# Designing a minibinder against the thioesterase YigI

The target was the medium/long-chain acyl-CoA thioesterase YigI from Psychroflexus.

Target sequence: MDLQDDFVKRMIEDFVPIHKFLGLQVLDIKKDYVKVRVPFRAEVVGDIRSNRWHGGIITTVMDSVGGIVGGTHLSSIKDKMATIDIRVDFLSPVHGKAIIVEGKTLRLGSRIFVANMKCWLEEDPNKEVLAEGRGVYNFIRLQKG

Starting binder sequence: SESEDFERLFRGESSPLARIAQDAIYAHFNGGDLDELIRVLEEELREEGSPYVREAIREFLAEARALRAALQ

Folding the sequences together gives this model.
């Protein structure tokens, strides 16, 4: 494994508090593309009777994934990203098992970045999309003095 | 402080720790290098008042410096 790739994955996994809390793992990261795994555990349950993911947690993961994808296009060390809008369509029940969330660039503008995200169960060889998201982000271009 | 963190949340700004991860992503994909990343982190550490955030920056610096040494 490339030491630089491992370093970036560790920073995303360990130094972003919500990612560490969720146990988010970066499976692949490259320009315009991110794939993550999030393990299932009791704390992310939305309905205990049906053992399903809380939709807000899936939305949180999708927001993060879109931000990471957009981060592959930052133009200077001090640039920032901020979420403008996140929309998630919950197409089918997301049962209580580990999920994969994949993010891809949909549109790269000078100030606006749009990503598309898809969620499926890790165990599903057919990768049936259970939720689909779209994130719109603003690039905040900051320069030192 | 809680007031500054709360204000950041309502403005939709990234936390200091999330910004550090973004800096690492930038350095990896966009022509940045570890020396630039390390210099920026040293500046951020000097300016950061929160003990929690300062400790996280120190850990990040240690990792970045170790990586630079391993690549040389």
């Amino acid at each position: 494994m490339d030491l630089q790739d491992d370093f970036v994955k560790r920073m995303i996994e360990d130094f972003v508090p919500i990612h560490k809390f969720l146990g988010l793992q970066v499976l692949d990261i490259k320009k315009d593309y991110v794939k993550v795994r999030v393990p299932f555990r009791a704390e992310v349950v939305g309905d205990i009777r049906s053992n399903r993911w809380h939709g807000g947690i899936i939305t949180t993961v999708m927001d993060s994934v879109g931000g990471i994808v957009g981060g592959t296009h930052l133009s200077s060390i001090k640039d920032k990203m901020a979420t403008i809008d996140i929309r998630v369509d919950f197409l089918s029940p997301v049962h209580g098992k580990a999920i994969i969330v994949e993010g891809k660039t949909l549109r790269l503008g000078s100030r606006i970045f749009v990503a598309n995200m898809k969620c499926w169960l890790e165990e599903d060889p057919n990768k049936e999309v259970l939720a689909e998201g779209r994130g719109v982000y603003n690039f905040i271009r900051l320069q030192k003095g | 402080s809680e007031s500054e963190d709360f204000e950041r949340l309502f403005r939709g700004e990234s936390s200091p720790l999330a910004r550090i991860a973004q800096d690492a992503i930038y350095a990896h994909f966009n022509g940045g290098d570890l020396d630039e990343l390390i210099r920026v982190l040293e500046e951020e550490l000097r300016e950061e008042g929160s003990p929690y955030v300062r400790e996280a920056i120190r850990e990040f610096l240690a990792e970045a410096r170790a990586l630079r040494a391993a690549l040389q």

All structures and binding effects here were computed rather than measured, and the predictions may be mistaken.

## Trial 1: Glu2→Ser, Leu9→Ser and His28→Arg

The binder carrying Glu2→Ser, Leu9→Ser and His28→Arg outperformed the starting design in predicted binding and became the current lead. The starting design had no reliable placement on the target. Now Arg28, in the binder's first helix, formed salt bridges with target Asp2 and Asp5 and lay against target Gln4 and Val8. Neither serine made lasting contact. Arginine suits that acidic patch, although its contribution was not isolated.

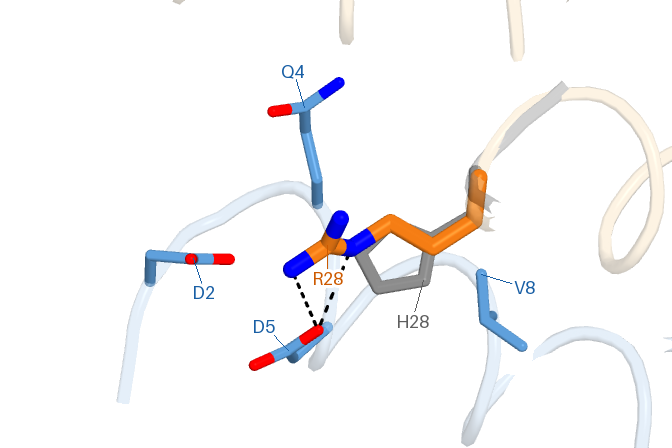
His28→Arg beside target Asp2, Gln4, Asp5 and Val8, with the old side chain gray, the new one orange and target residues blue. In every panel, a dashed line is a polar contact in that particular model; the text follows the consensus of the predictions, so the two can differ.

## Trial 2: Tyr26→Ser

With Tyr26→Ser, predicted binding held steady, and the current lead was retained. The first-helix tyrosine had covered the target loop at Leu74, Ser76 and Ile77. Serine instead hydrogen-bonded to the backbone of target Leu74, while binder Asp23 picked up Ile77, perhaps compensating for the missing ring.

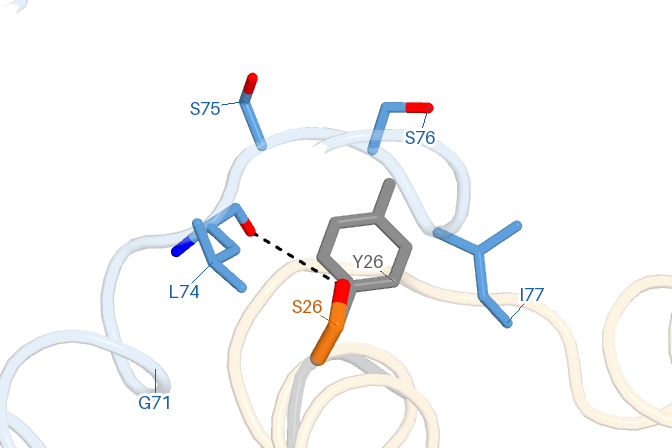
Tyr26→Ser with target Gly71, Leu74, Ser75, Ser76 and Ile77.

## Trial 3: Asn30→Ala

Asn30→Ala was predicted to enhance affinity and was carried forward. In the loop after the binder's first helix, asparagine had hydrogen-bonded to target Lys31 and the backbone of Gly71 and Thr72. Alanine gave up those bonds but still rested on target Thr72, His73 and Leu74, and binder Asp23 and Glu36 gained contact with target Ile77. The bonds may not have repaid the cost of stripping water from an amide.

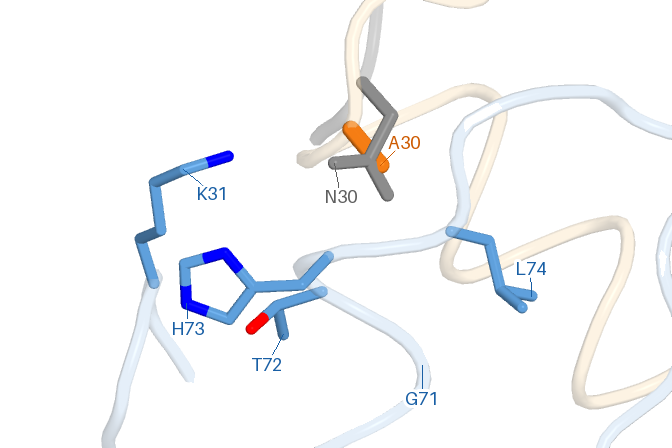
Asn30→Ala with target Lys31, Gly71, Thr72, His73 and Leu74.

## Trial 4: Phe29→Tyr

Under Phe29→Tyr, the modelled interface became neither stronger nor weaker, so phenylalanine stayed. At the end of the binder's first helix, both rings lay against target Val8, Ile29, Lys30 and Thr72, with a backbone hydrogen bond to Lys31. The hydroxyl added a bond to target Asp5, possibly offset by contacts lost at binder Ser14 and Pro16.

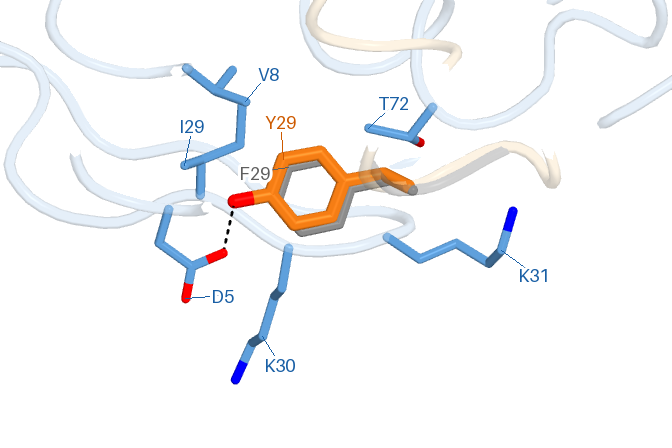
Phe29→Tyr with target Asp5, Val8, Ile29, Lys30, Lys31 and Thr72.

## Trial 5: Asp23→Arg

Next came Asp23→Arg, which raised the predicted affinity and gave a new lead. The first-helix aspartate had simply leaned on target Ile77. Arginine kept that contact and hydrogen-bonded to the same residue's backbone, a natural role for a long, flexible donor. Binder Leu17 also reached target Pro17, while Ser14 and Pro16 of the binder lost contacts.

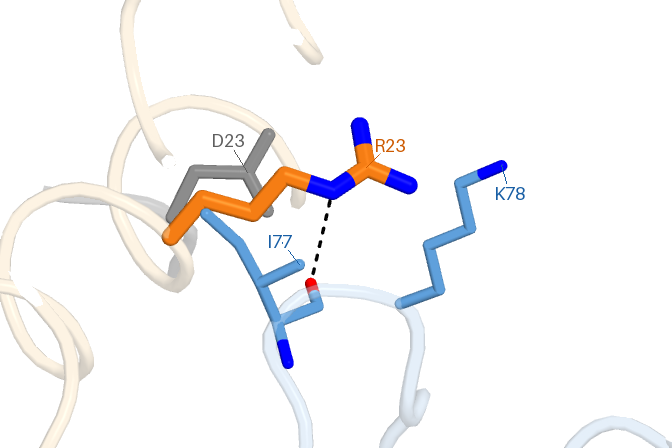
Asp23→Arg with target Ile77 and Lys78.

## Trial 6: Ala18→Phe, Ile25→Asn and Arg28→Met

The variant combining Ala18→Phe, Ile25→Asn and Arg28→Met, all in the first helix, fell far below the current lead in predicted binding and was dropped. Where alanine had grazed target Val16, Phe18 also reached His19, Ser64, Gly67 and Ile68. However, Asn25 traded isoleucine's packing on target Ile12, Ile68 and Thr72 for a hydrogen bond to the Ile68 backbone, and Met28 lost the salt bridges to target Asp2 and Asp5. Either loss could have been costly, as could the added bulk, and this trial could not separate them.

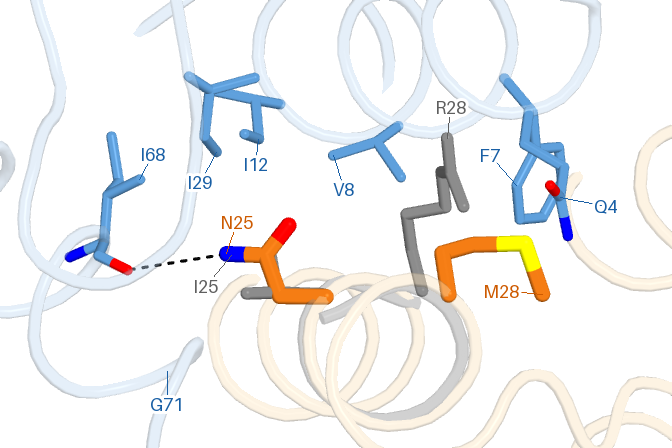
Ile25→Asn and Arg28→Met with target Gln4, Phe7, Val8, Ile12, Ile29, Ile68 and Gly71.

## Trial 7: Phe10→Leu

With Phe10→Leu, computed binding was essentially unchanged, and the current lead stood. Neither side chain at this first-helix position touched the target consistently, which probably explains why swapping one hydrophobic residue for another mattered little.

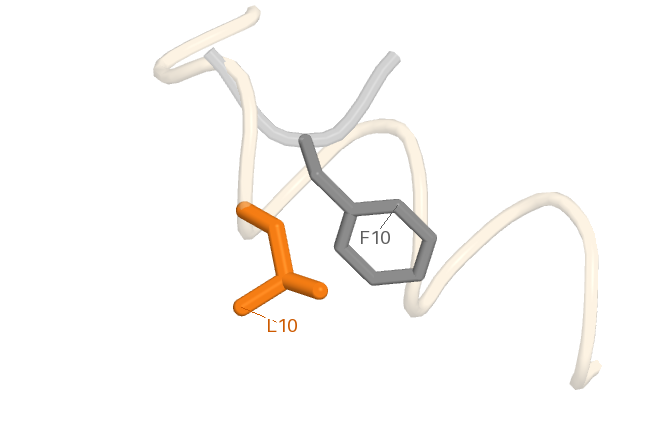
Phe10→Leu, with no target residue near enough to draw.

## Trial 8: Leu67→Gly

Leu67→Gly was predicted to reduce affinity sharply and was discarded. From the binder's third helix, leucine had packed against Leu3, Gln4 and Phe7 on the target's N-terminal helix. Glycine kept none of this, and binder Ala30 and Leu71 lost contacts too. The likely cost was lost hydrophobic burial, perhaps compounded by glycine's tendency to destabilize helices.

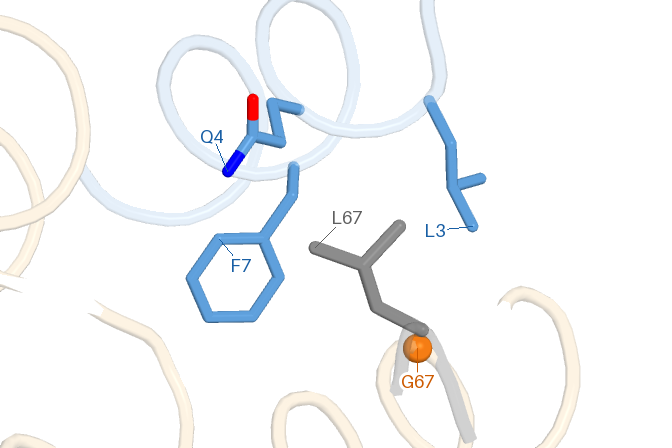
Leu67→Gly with target Leu3, Gln4 and Phe7.

## Trial 9: Arg23→Trp

Under Arg23→Trp, the predicted interface became weaker, so arginine remained. Tryptophan preserved both the packing on target Ile77 and the hydrogen bond to its backbone, so that bond alone could not explain arginine's advantage. Binder Leu17 lost target Pro17 and binder Leu37 lost target Ile77, suggesting that the rigid indole disturbed the wider fit.

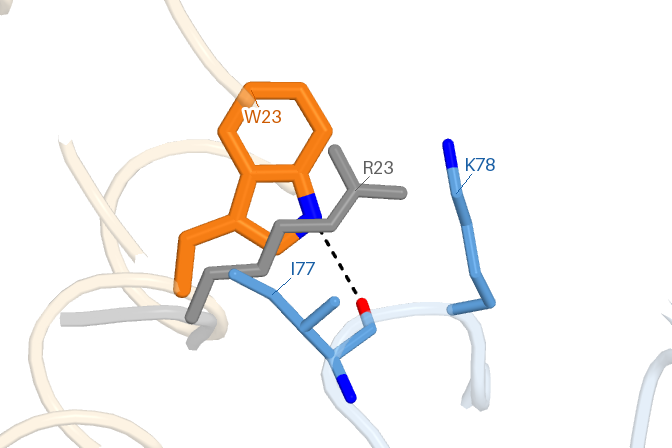
Arg23→Trp with target Ile77 and Lys78.

## Trial 10: Ala21→Pro

Ala21→Pro lowered the computed affinity relative to the current lead and was not kept. Alanine had only brushed target Met11 and Val16. Proline packed on Val16, but binder Leu17 lost target Pro17. Lacking a backbone NH, proline may have distorted the binder's first helix.

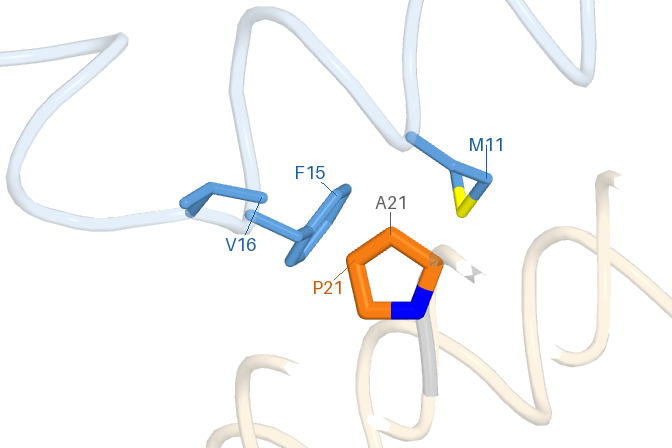
Ala21→Pro with target Met11, Phe15 and Val16.

## Trial 11: Ala24→Lys and Leu37→Phe

The variant with Ala24→Lys and Leu37→Phe underperformed the current lead in predicted binding and was set aside. In the first helix, Lys24 extended alanine's contact with target Met11 to Phe7 and Val8. In the second, Phe37 added target Met11 to leucine's Phe7 and Ile77. Meanwhile, binder Phe29 lost its backbone bond to target Lys31, and binder Ala30 and Glu63 lost packing. Crowding or a partly buried charge could have been responsible, but neither substitution was tested alone.

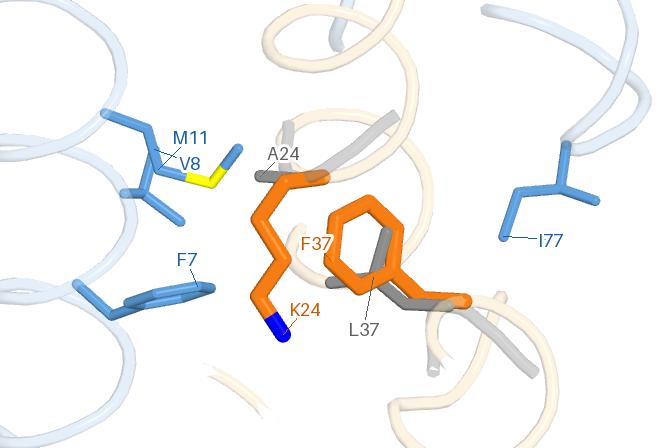
Ala24→Lys and Leu37→Phe with target Phe7, Val8, Met11 and Ile77.

## Trial 12: Phe29→Trp and Phe60→Ile

With Phe29→Trp and Phe60→Ile, predicted binding stayed level, and neither was adopted. Trp29 kept phenylalanine's contacts and added target Asp5 and Val8. In the third helix, Ile60 touched target Phe15 as well as the original Met11. Binder Glu59 gained a salt bridge to target Arg10, while binder Glu63 and Leu71 lost some packing, so gains and losses may have cancelled.

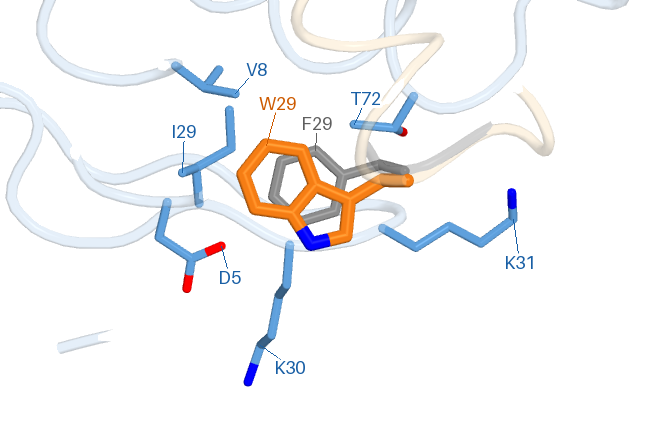
Phe29→Trp with target Asp5, Val8, Ile29, Lys30, Lys31 and Thr72.

## Trial 13: Phe60→Met

Phe60→Met enhanced the predicted affinity and entered the current lead. Methionine packed on target Met11 and Phe15, where phenylalanine had reached only Met11, and binder Ala21 settled against target Met11. The Ile60 variant had made these contacts too, alongside Trp29, without a net gain. Methionine's flexible, unbranched chain may have fitted this hydrophobic surface more comfortably.

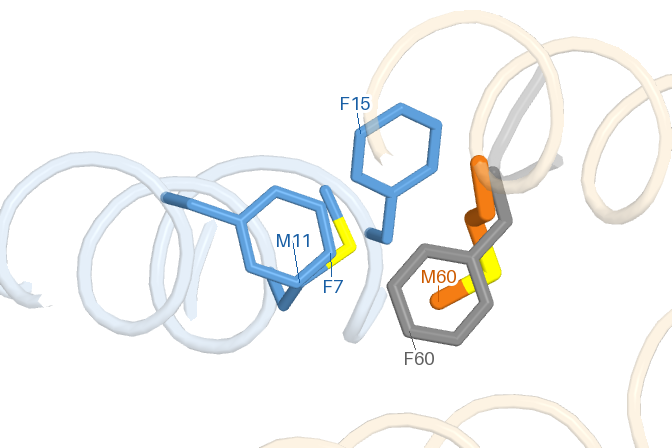
Phe60→Met with target Phe7, Met11 and Phe15.

## Trial 14: Ser14→Gly

Under Ser14→Gly, the modelled interface was about as strong as before, and the current lead was unchanged. This first-helix serine had only skimmed target Met81, and glycine made no persistent contact, so there was apparently little to lose.

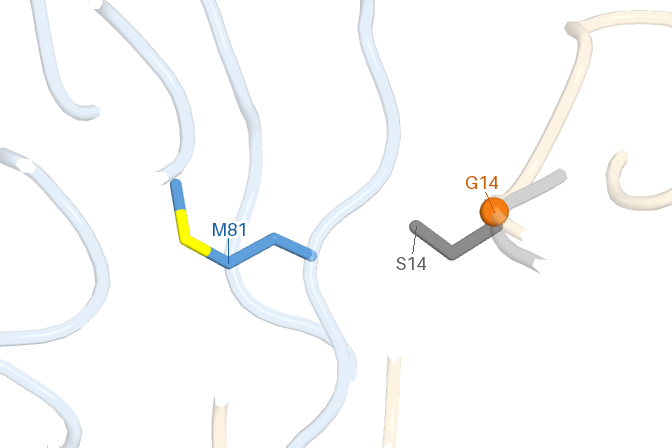
Ser14→Gly with target Met81.

## Trial 15: Pro16→Arg

Pro16→Arg raised the predicted affinity and was carried forward. Neither residue made stable contact with the target, though binder Gln22 gained packing on target Leu74. Removing proline may have let the first helix sit differently, but the contacts did not establish a cause.

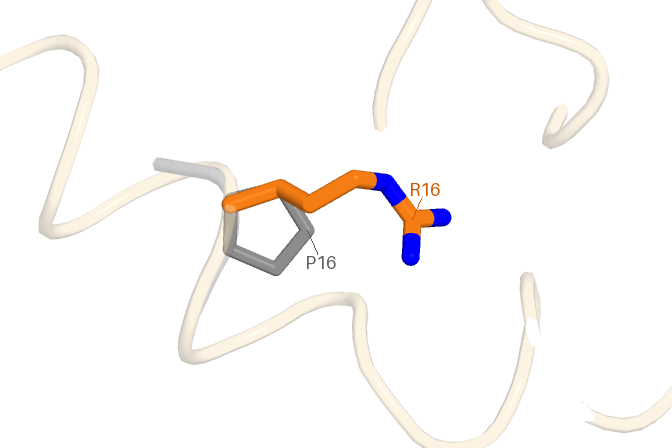
Pro16→Arg, with no target residue near enough to draw.

## Trial 16: Ile25→Val

The Ile25→Val variant matched the current lead in predicted binding and did not replace it. Valine kept target Ile12, Gly71 and Thr72 and exchanged Ile68 for Ile29, while binder Gln22 gained a hydrogen bond to the backbone of target Gly67. This largely nonpolar site seemed to tolerate a smaller branched hydrophobe.

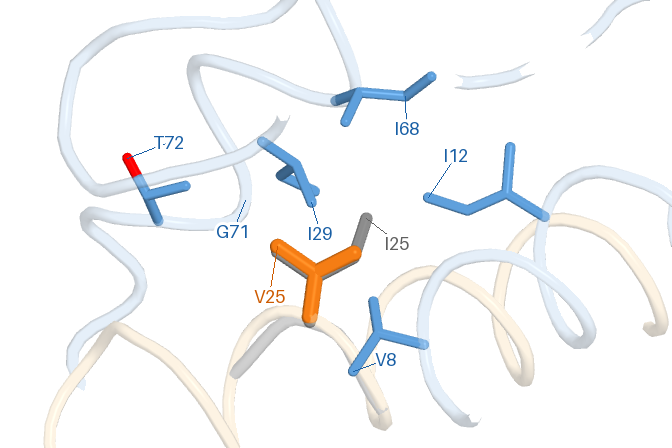
Ile25→Val with target Val8, Ile12, Ile29, Ile68, Gly71 and Thr72.

## Trial 17: Ala18→Val

With Ala18→Val, computed binding held steady, so alanine stayed. Both residues made only glancing contact with target Val16, and binder Gln22 lost target Leu74. The extra methyl groups apparently found nothing useful to bury against.

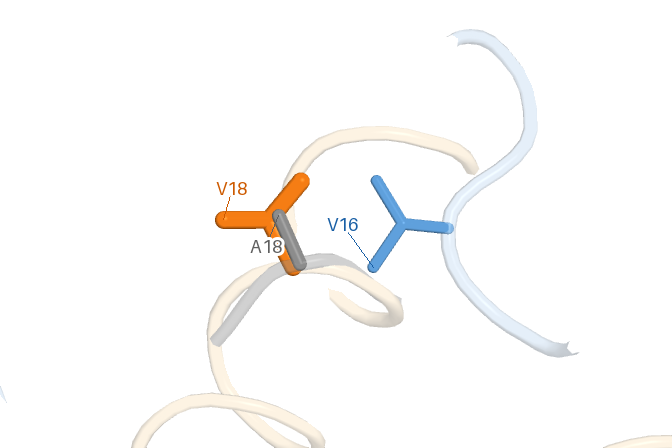
Ala18→Val with target Val16.

## Trial 18: Ser14→Gly and Ile20→Phe

Together, Ser14→Gly and Ile20→Phe were predicted to enhance affinity, and both were kept. Binder position 14 grazed target Pro17 before and after, and position 20, in the same helix, had no lasting target contact either way. Binder Ala21 gained packing on target Ile12. Glycine alone had been neutral in an earlier lead, hinting at an indirect role for Phe20, though that substitution was never isolated.

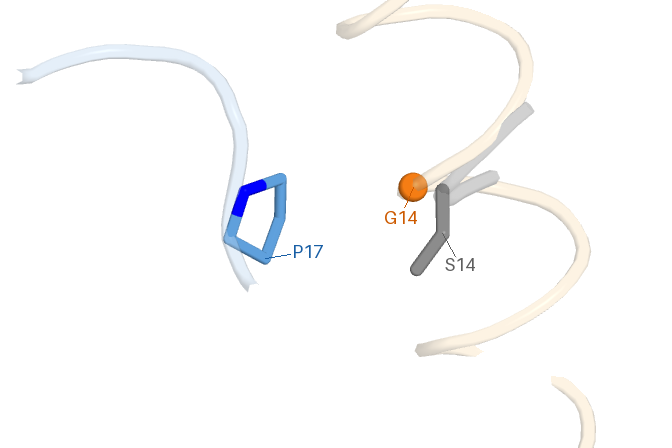
Ser14→Gly with target Pro17.

## The final design

The best design overall carried Glu2→Ser, Leu9→Ser, Ser14→Gly, Pro16→Arg, Ile20→Phe, Asp23→Arg, His28→Arg, Asn30→Ala and Phe60→Met. Its predicted binding was far better than that of the start, and its interface was modelled with confidence.

Final binder sequence: SSSEDFERSFRGEGSRLARFAQRAIYARFAGGDLDELIRVLEEELREEGSPYVREAIREMLAEARALRAALQ

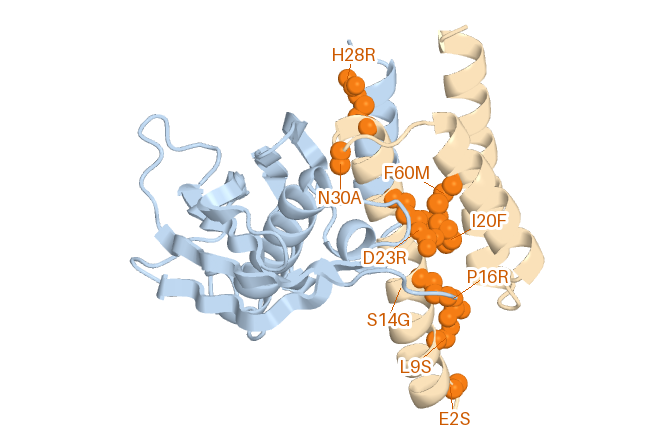
The final complex, with the target pale blue, the binder pale orange and side chains that differ from the start as orange spheres.

## What this target wants

The predictions favored hydrophobic coverage of the target's N-terminal helix, with binder Leu67 on Leu3, Gln4 and Phe7, and a flexible Met60 on Met11 and Phe15. The binder's first helix supplied a branched hydrophobe at 25 for target Ile12 and Thr72, and an aromatic at 29 for target Ile29 and Lys30. Arginine was preferred at binder position 23, against the target Ile77 backbone, and the Arg28 salt bridges to target Asp2 and Asp5 persisted, although their worth was never tested alone. Alanine suited binder positions 21, 24 and 30.

The predictions disfavored glycine at binder position 67, proline at 16 or 21 and tryptophan at 23. They also disfavored enlarging positions 24 and 37 together, and combining a bulky 18 with a polar 25 and an uncharged 28. Extra contacts or hydrogen bonds did not reliably improve predicted binding, and some gains came from positions that hardly met the target.